# Designing a minibinder for the relaxosome protein TraY

The target is the relaxosome protein TraY from Rahnella.

Target sequence: MKKKEVRLIVELPMFYDKFLSESSERSFRTKAKEASIRLQDHLNNSLNSIVPDIKKPGVMITLTVGIPMDFNKKLSICAIINAREKSKEASLRIQDHLSRFSGIASIGRRIN

Starting binder sequence: QQQQLSRSQRRRRLRRLARLARRLRRRRRRGAGGGEEEDEEEASRLAEEILQELLQLDEEEEAEFDRMIQEWIASTA

Predicted complex (target, then binder):
């Protein structure tokens, strides 16, 4: 087995779609892969963080985001901490990352 | 002798993990309300213990754990 990934269906407010698209184009990734890298980076640096559920009105977009099994385990812990479904926790962490960083070169190498 | 856990032993392990998860959430709720550093440190210790146990699970066990946690969160939200 060369790759083991868990796929999550993530809903994001349309507000973030422009930022995600521009970021993914600059990094030469699909939007789904860009969201995945940002989620993995967030999980590595903010495992125990309380991430608030900030409700944004408007249309939601849907992405299928794949992450490695090890990161899925970290996400499960985060979902427990914040009493949320994993897909919702993932969405909020991706939103938090997009609101704080314009890009990401690799896990651990955020771009302000 | 086989090194694999029986079906009932695997389920028992998952129930123990669910108990640890419940304790973790309880500690985080207390810490958030009172600003207790001791609760935050214990929550971090519990999170690492759960992570180490999750690393031992195979794919089917992890899927079952996820279902148990999701059901529990829904019942306590």
């Amino acid at each position: 087995m060369k790759k083991k990934e868990v796929r999550l269906i993530v809903e994001l407010p349309m507000f973030y779609d422009k930022f995600l698209s521009e970021s993914s184009e600059r990094s030469f990734r699909t939007k789904a892969k860009e969201a995945s890298i940002r989620l993995q980076d967030h999980l590595n640096n903010s495992l125990n963080s309380i991430v608030p559920d900030i409700k944004k009105p408007g249309v939601m977009i849907t992405l299928t985001v794949g992450i490695p099994m090890d990161f899925n385990k970290k996400l499960s812990i985060c979902a427990i901490i914040n009493a949320r479904e994993k897909s919702k926790e993932a969405s909020l962490r991706i939103q938090d990352h997009l609101s704080r960083f314009s890009g990401i070169a690799s896990i651990g190498r955020r771009i302000n | 002798q086989q090194q694999q856990l029986s079906r009932s032993q695997r389920r028992r392990r998952l129930r123990r993990l669910a108990r640890l998860a419940r304790r973790l959430r309880r500690r985080r709720r207390r810490g958030a309300g009172g600003g207790e550093e001791e609760d935050e440190e214990e929550a971090s210790r519990l999170a690492e213990e759960i992570l180490q146990e999750l690393l031992q699970l195979d794919e089917e066990e992890e899927a079952e754990f996820d279902r148990m946690i999701q059901e529990w969160i829904a019942s306590t939200a």

Every structure and binding outcome described here comes from computer prediction, and none has been measured.

## Across the binder's three helices

Q: What happens when I50T places a threonine in helix 2 of the binder?

A: It underperforms the starting design in silico. Binder Ile50 only grazes target Ile77, and with threonine the model finds no reliable binding arrangement. So light a contact hardly explains the loss, though a smaller, more polar residue may also give the binder's own fold less support.

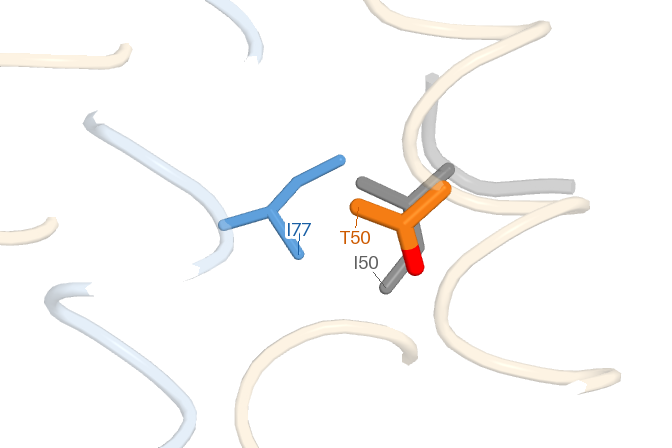
I50T beside target Ile77, with the old side chain in gray, the new one in orange and the target's residues in blue. Each close-up shows one of several predicted models, with close polar atoms joined by dashes; the text counts only contacts that most of the models share.

Q: How does E59G, in helix 3, compare with the start?

A: Predicted binding is about the same. Neither Glu59 nor the glycine keeps a steady contact with the target, so there is apparently little to lose in this design. Glutamate stays.

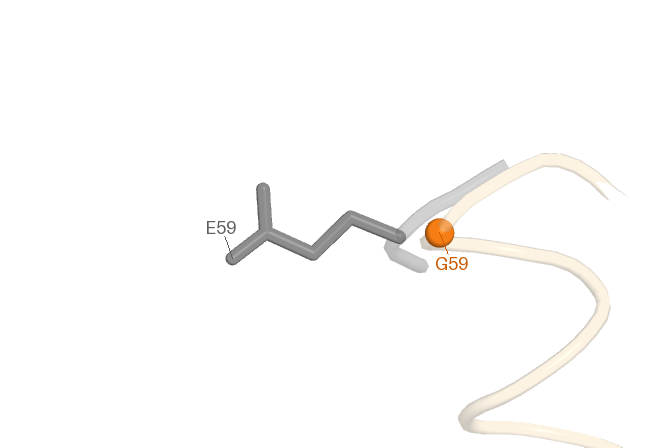
E59G, with no target residue near enough to be drawn.

Q: What does F65A do, further along helix 3?

A: The variant is predicted to bind worse. Binder Phe65 rests against target Ile80, and the alanine version has no dependable placement on TraY. A methyl group probably cannot cover the hydrophobic surface that the aromatic ring does.

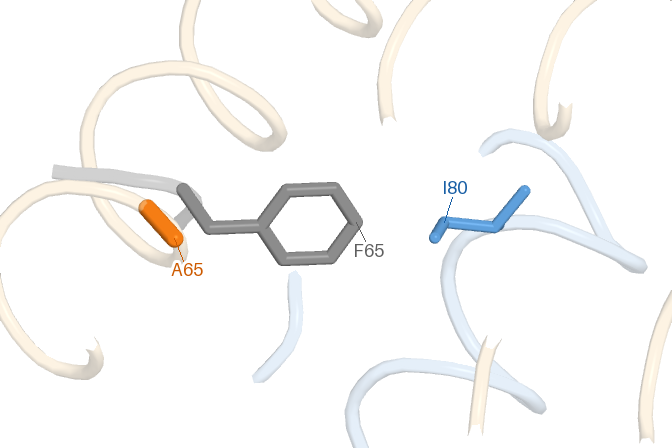
F65A with target Ile80.

Q: How does the binder respond to R25I in helix 1?

A: It underperforms in silico. Binder Arg25 lies against target Ala83, whereas isoleucine leaves the complex uncertain. Arginine offers a long, flexible nonpolar stem with a charged tip that can stay in water, and a short, branched side chain may be unable to imitate that.

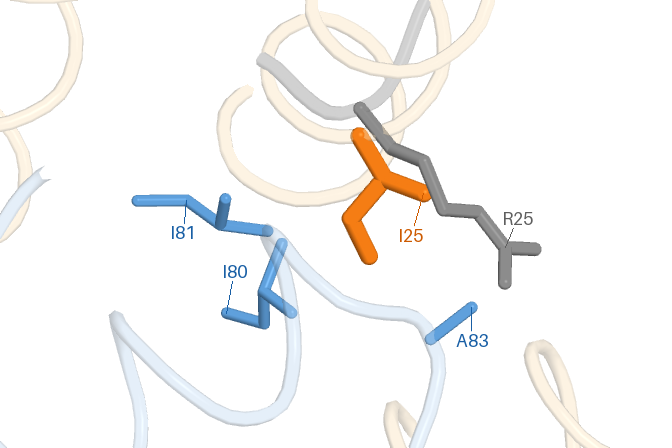
R25I laid onto the earlier design's pose, with target Ile80, Ile81 and Ala83.

Q: And L51R, in helix 2?

A: Predicted binding is worse than for the start. Binder Leu51 packs against target Lys73 and Ile77, and no convincing complex emerges with arginine. The substitution likely brings a positive charge into a nonpolar contact, close to a lysine that is already positive.

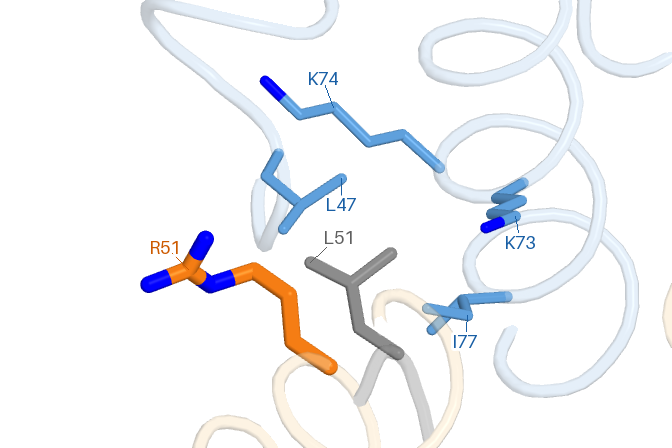
L51R with target Leu47, Lys73, Lys74 and Ile77.

## Helix 3 and the surface around target Ile80

Q: What comes of F65V, which puts valine in place of the ring?

A: This variant underperforms the start in silico. Where binder Phe65 meets target Ile80, valine, like alanine, fails to yield a trustworthy complex. Together the two substitutions suggest that being nonpolar is not enough here, and that the ring's reach or flat shape matters.

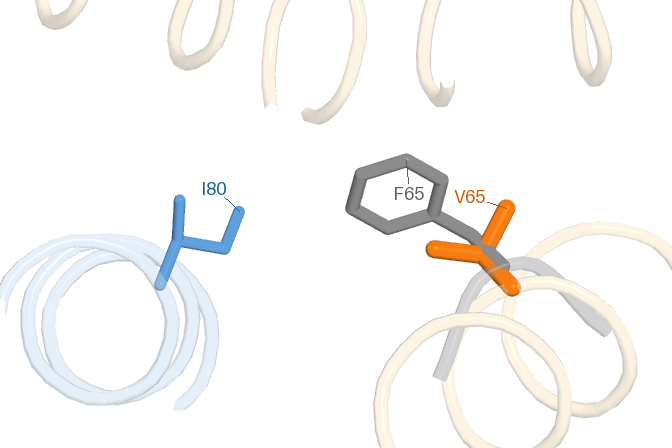
F65V with target Ile80.

Q: One helical turn along, how does I69W fare?

A: It is predicted to bind worse. Binder Ile69 also leans on target Ile80, and with tryptophan the model cannot place the binder with confidence. The broad indole ring may be too bulky for a space that isoleucine already fits.

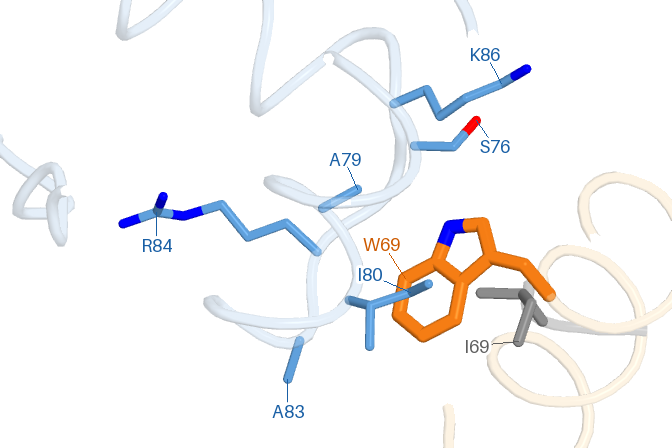
I69W with target Ser76, Ala79, Ile80, Ala83, Arg84 and Lys86.

Q: What about I73R, near the end of helix 3?

A: The result is roughly level with the start in silico. Binder Ile73 touches target Ala83 and Arg84, while arginine keeps only Ala83, and the binder shifts. Binder Ser44 gains a backbone hydrogen bond to target Asn48, and binder Leu51 reaches target Leu47 and Asn48. Meanwhile binder Ala21, Arg28 and Leu54 lose their packing on target Ile80, Ile81 and Lys73, respectively. Gains and losses seem to cancel, and the starting design is retained.

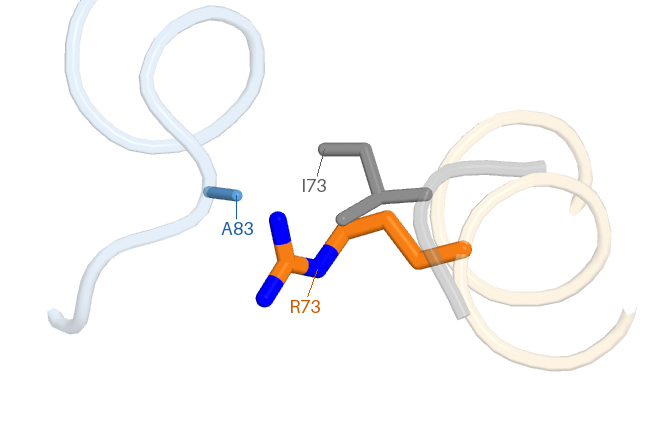
I73R with target Ala83, the old binder laid onto the new pose.

## Helices 1 and 2 and their neighbor, helix 3

Q: What does R28A do in helix 1?

A: It outperforms the start in silico and becomes the best design so far. Binder Arg28 hydrogen-bonds to the backbone of target Asn48 and packs on target Ile81. Alanine gives up the bond but keeps the Ile81 contact. The contacts do not explain the gain, although the bulky arginine may carry a cost that its bond does not repay.

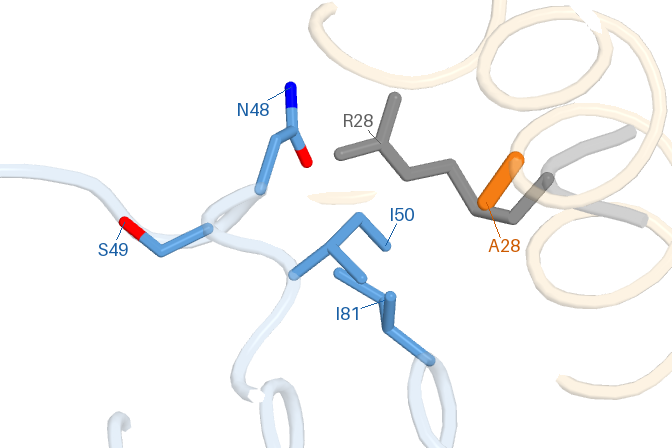
R28A with target Asn48, Ser49, Ile50 and Ile81.

Q: With Ala28 in place, what is the effect of L24I?

A: Predicted binding is far worse. Binder Leu24 sits against target Ile80 and Ile81, and its isomer produces no credible complex. Isoleucine is just as large and greasy but branches closer to the backbone, so this position appears to depend on exact shape.

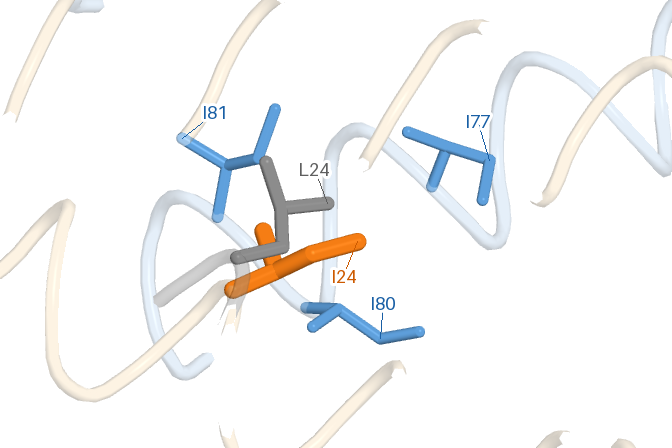
L24I with target Ile77, Ile80 and Ile81.

Q: How does L51W compare with the best design so far?

A: It underperforms in silico. Tryptophan keeps the leucine's contacts with target Lys73 and Ile77 and adds target Asp70 and Lys74, while binder Arg25 picks up target Ile81. A longer contact list need not mean a better fit. The cause of the loss is unclear, though the large ring may sit awkwardly among those charged residues.

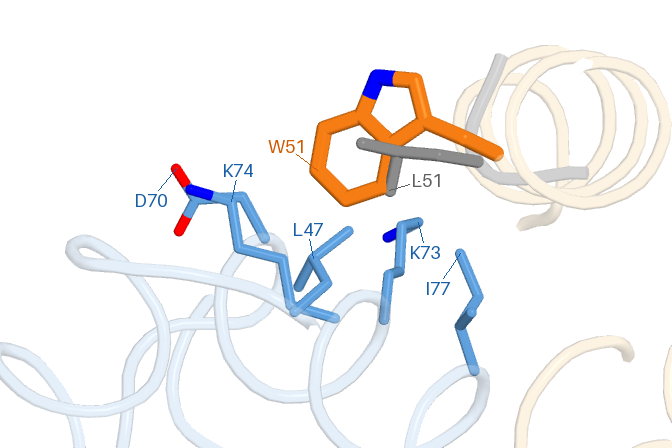
L51W with target Leu47, Asp70, Lys73, Lys74 and Ile77.

Q: What follows from E62K, a charge reversal in helix 3?

A: The binder is predicted to bind far worse. Its Glu62 hydrogen-bonds to target Asn72, and both packs against target Lys73 and forms a salt bridge with it. With lysine, no reliable arrangement is found. Repulsion between the two lysines is a plausible cause.

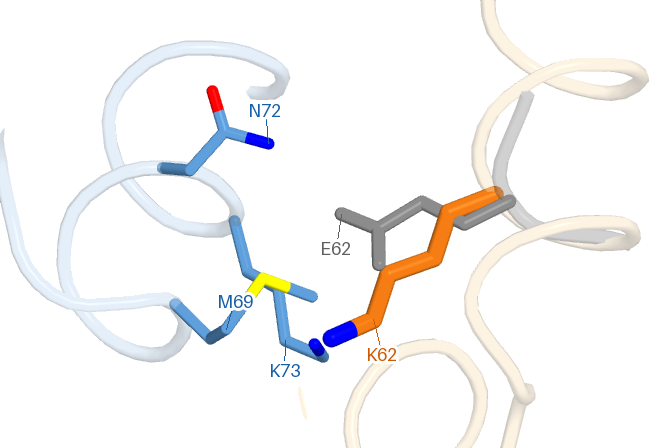
E62K laid onto the earlier design's pose, with target Met69, Asn72 and Lys73.

Q: What if helix 2 carries L51S?

A: It underperforms the best design so far in silico. Serine only brushes target Lys73 and Ile77, which leucine packs against. Binder Leu54 also loses target Lys73, binder Asp66 its hydrogen bond to target Ser76, and binder Ile69 its contact with target Ile80. With arginine, tryptophan and serine all falling short, position 51 seems to suit a medium-sized aliphatic residue.

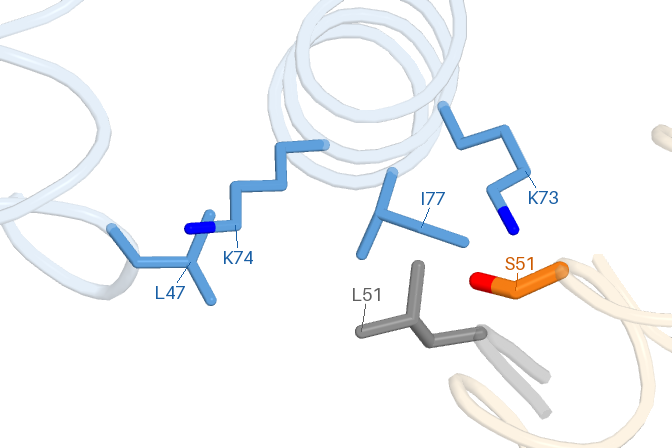
L51S with target Leu47, Lys73, Lys74 and Ile77.

Q: How does A43Y, earlier in helix 2, turn out?

A: Predicted binding gets worse. Neither alanine nor tyrosine has a steady target contact, yet the binder moves. Its Glu48 and Leu55 reach target Leu47 and Lys74, and its Leu57 gains a backbone hydrogen bond to target Lys73. In exchange, binder Ala21 and Leu24 leave target Ile80, and binder Leu51 leaves target Lys73. The tyrosine presumably acts indirectly, perhaps by altering how the binder's helices pack.

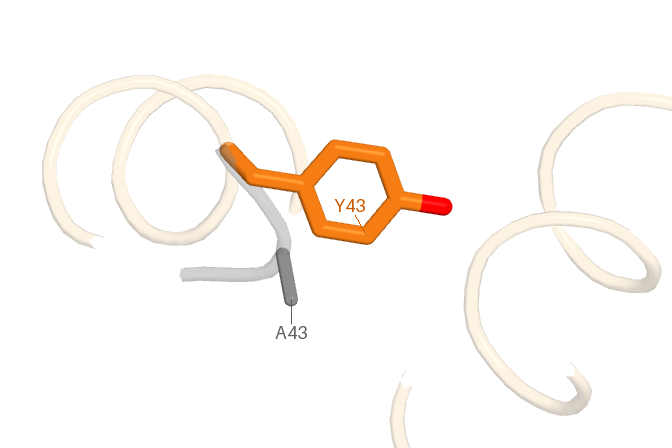
A43Y with the old binder laid onto the new pose and no target residue near enough to be drawn.

## The sites facing target Ile80, Lys73 and Asn48

Q: What does A21I bring to helix 1?

A: It underperforms by a wide margin in silico. Binder Ala21 nestles against target Ile80, and with isoleucine the binder has no well-defined position. Alanine's small size probably lets the helix approach closely, whereas a branched side chain would hold it away.

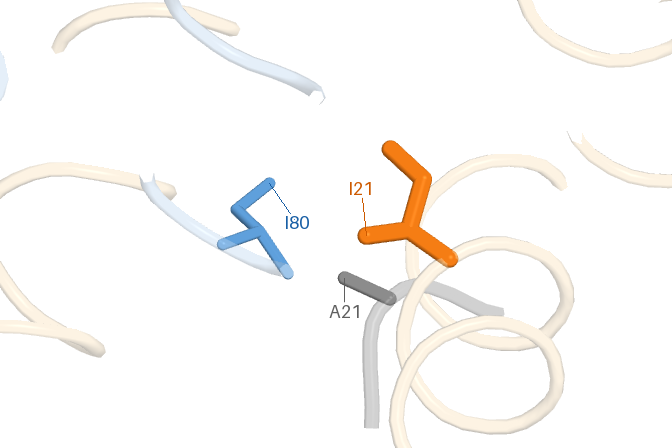
A21I with target Ile80.

Q: How does E62H fare in helix 3?

A: It is predicted to bind far better, and His62 joins Ala28 in the best design so far. The glutamate's salt bridge to target Lys73 and hydrogen bond to target Asn72 give way to histidine packing on both residues and hydrogen-bonding to target Ser76. Binder Leu54 gains a backbone hydrogen bond to target Lys73, and binder Gln70 bonds to the backbone of target Arg84.

The salt bridge is evidently dispensable. A largely neutral ring that can both pack and hydrogen-bond seems to suit this site, without the repulsion that lysine would bring.

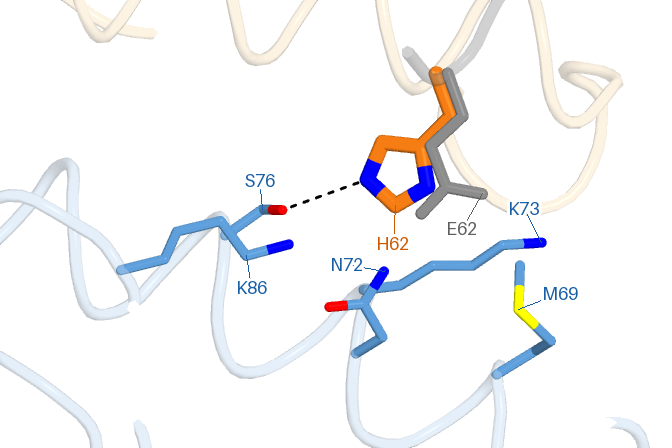
E62H with target Met69, Asn72, Lys73, Ser76 and Lys86.

Q: In this histidine-bearing design, what does A28L do?

A: It is predicted to bind far worse. Binder Ala28 now only skims target Ile50 and Ile81, while leucine packs on target Asn48 and Ile81. Binder Ile50 gains packing on target Ile77, but binder Leu24 loses target Ile80 and binder Ala32 loses target Ile50. The branched side chain may wedge helix 1 out of its preferred position.

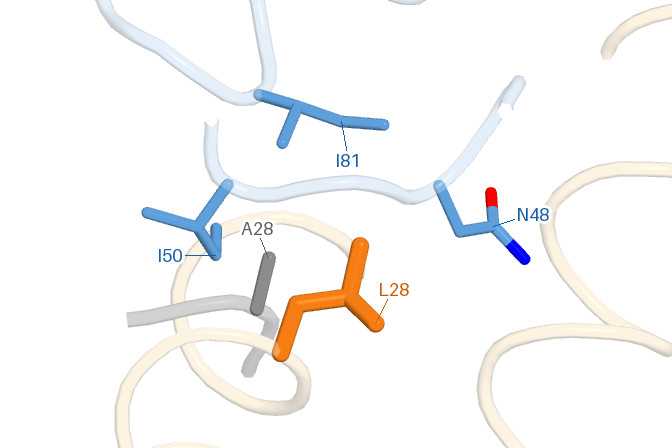
A28L with target Asn48, Ile50 and Ile81.

Q: And A28K at the same position?

A: Lysine outperforms alanine in silico and is carried into the best design so far. It packs on target Ile50 and Ile81, which alanine hardly reaches, and hydrogen-bonds to the backbone of target Asn48, though binder Ala32 loses target Ile50. Arginine also makes that bond yet trails alanine in the earlier design, so the bond alone is an unlikely explanation. A slender chain with a compact tip may fit where leucine's fork and arginine's broad end do not.

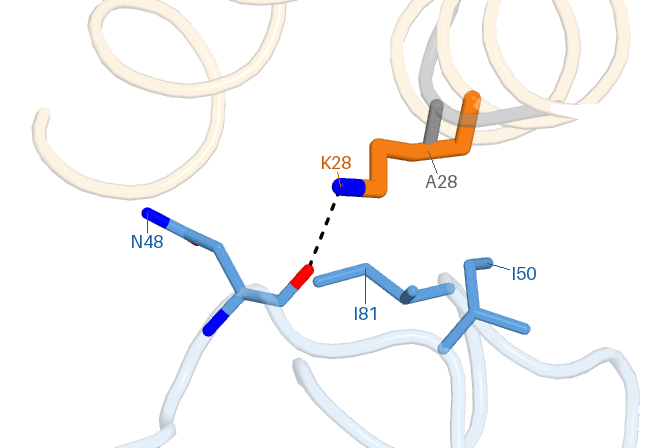
A28K with target Asn48, Ile50 and Ile81.

Q: What is the effect of S44A in helix 2?

A: Predicted binding is essentially unchanged. Binder Ser44 hydrogen-bonds to target Asn48, which alanine scarcely touches. That bond apparently adds little, perhaps because water can replace it. Serine is kept.

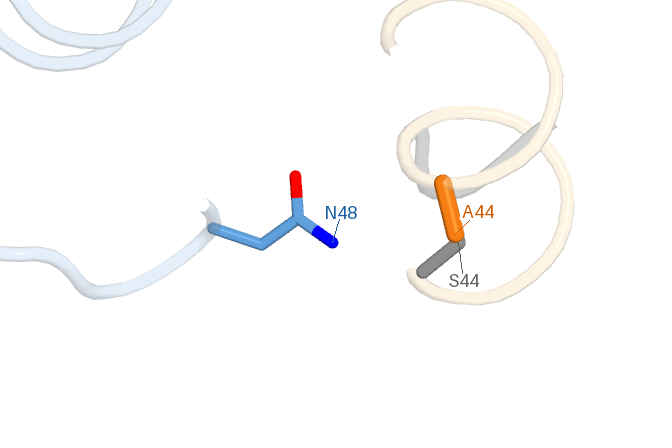
S44A with target Asn48.

## What TraY wants from a binder

The best design overall is R28K/E62H relative to the start. It is predicted to bind far better than the starting design, and its interface is modelled with confidence.

Final binder sequence: QQQQLSRSQRRRRLRRLARLARRLRRRKRRGAGGGEEEDEEEASRLAEEILQELLQLDEEEHAEFDRMIQEWIASTA

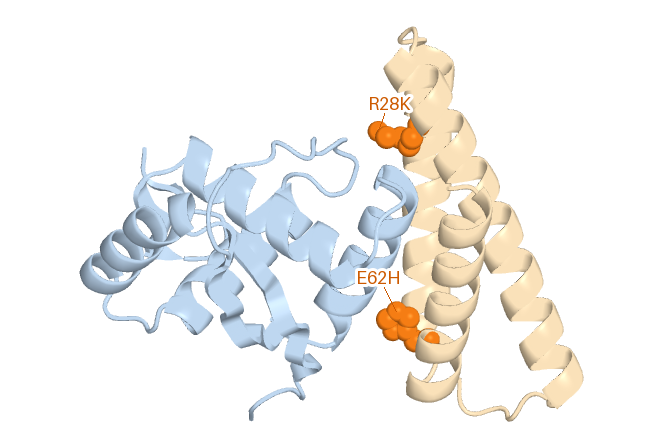
The whole final complex, with the target in pale blue, the binder in pale orange and the side chains that differ from the start as orange spheres.

The predictions favor closely fitted nonpolar packing over target Ile77, Ile80 and Ile81. On the binder, that means a small Ala21, leucine's shape at 24 and 51, an aromatic Phe65, and isoleucine at 50 and 69.

Around that patch, they favor histidine at binder position 62, facing target Asn72, Lys73 and Ser76, and lysine at 28, spanning target Ile50 and Ile81 to reach the Asn48 backbone. Binder Arg25 is worth keeping against target Ala83. Binder Asp66, which pairs with target Ser76 and Lys86, is part of the interface but untested.

Binder positions 44 and 73 tolerate the substitutions tried. So does 59 in the starting design, but in the final complex Glu59 forms a salt bridge with target Lys4 and packs on target Met69, so that freedom may not carry over.

The predictions argue against positive charge at binder positions 51 and 62, near target Lys73, and against shrinking 51 or 65. They also disfavor isoleucine at 21, 24 and 25, leucine at 28, and large rings at 43, 51 and 69, even where the bigger residue adds contacts.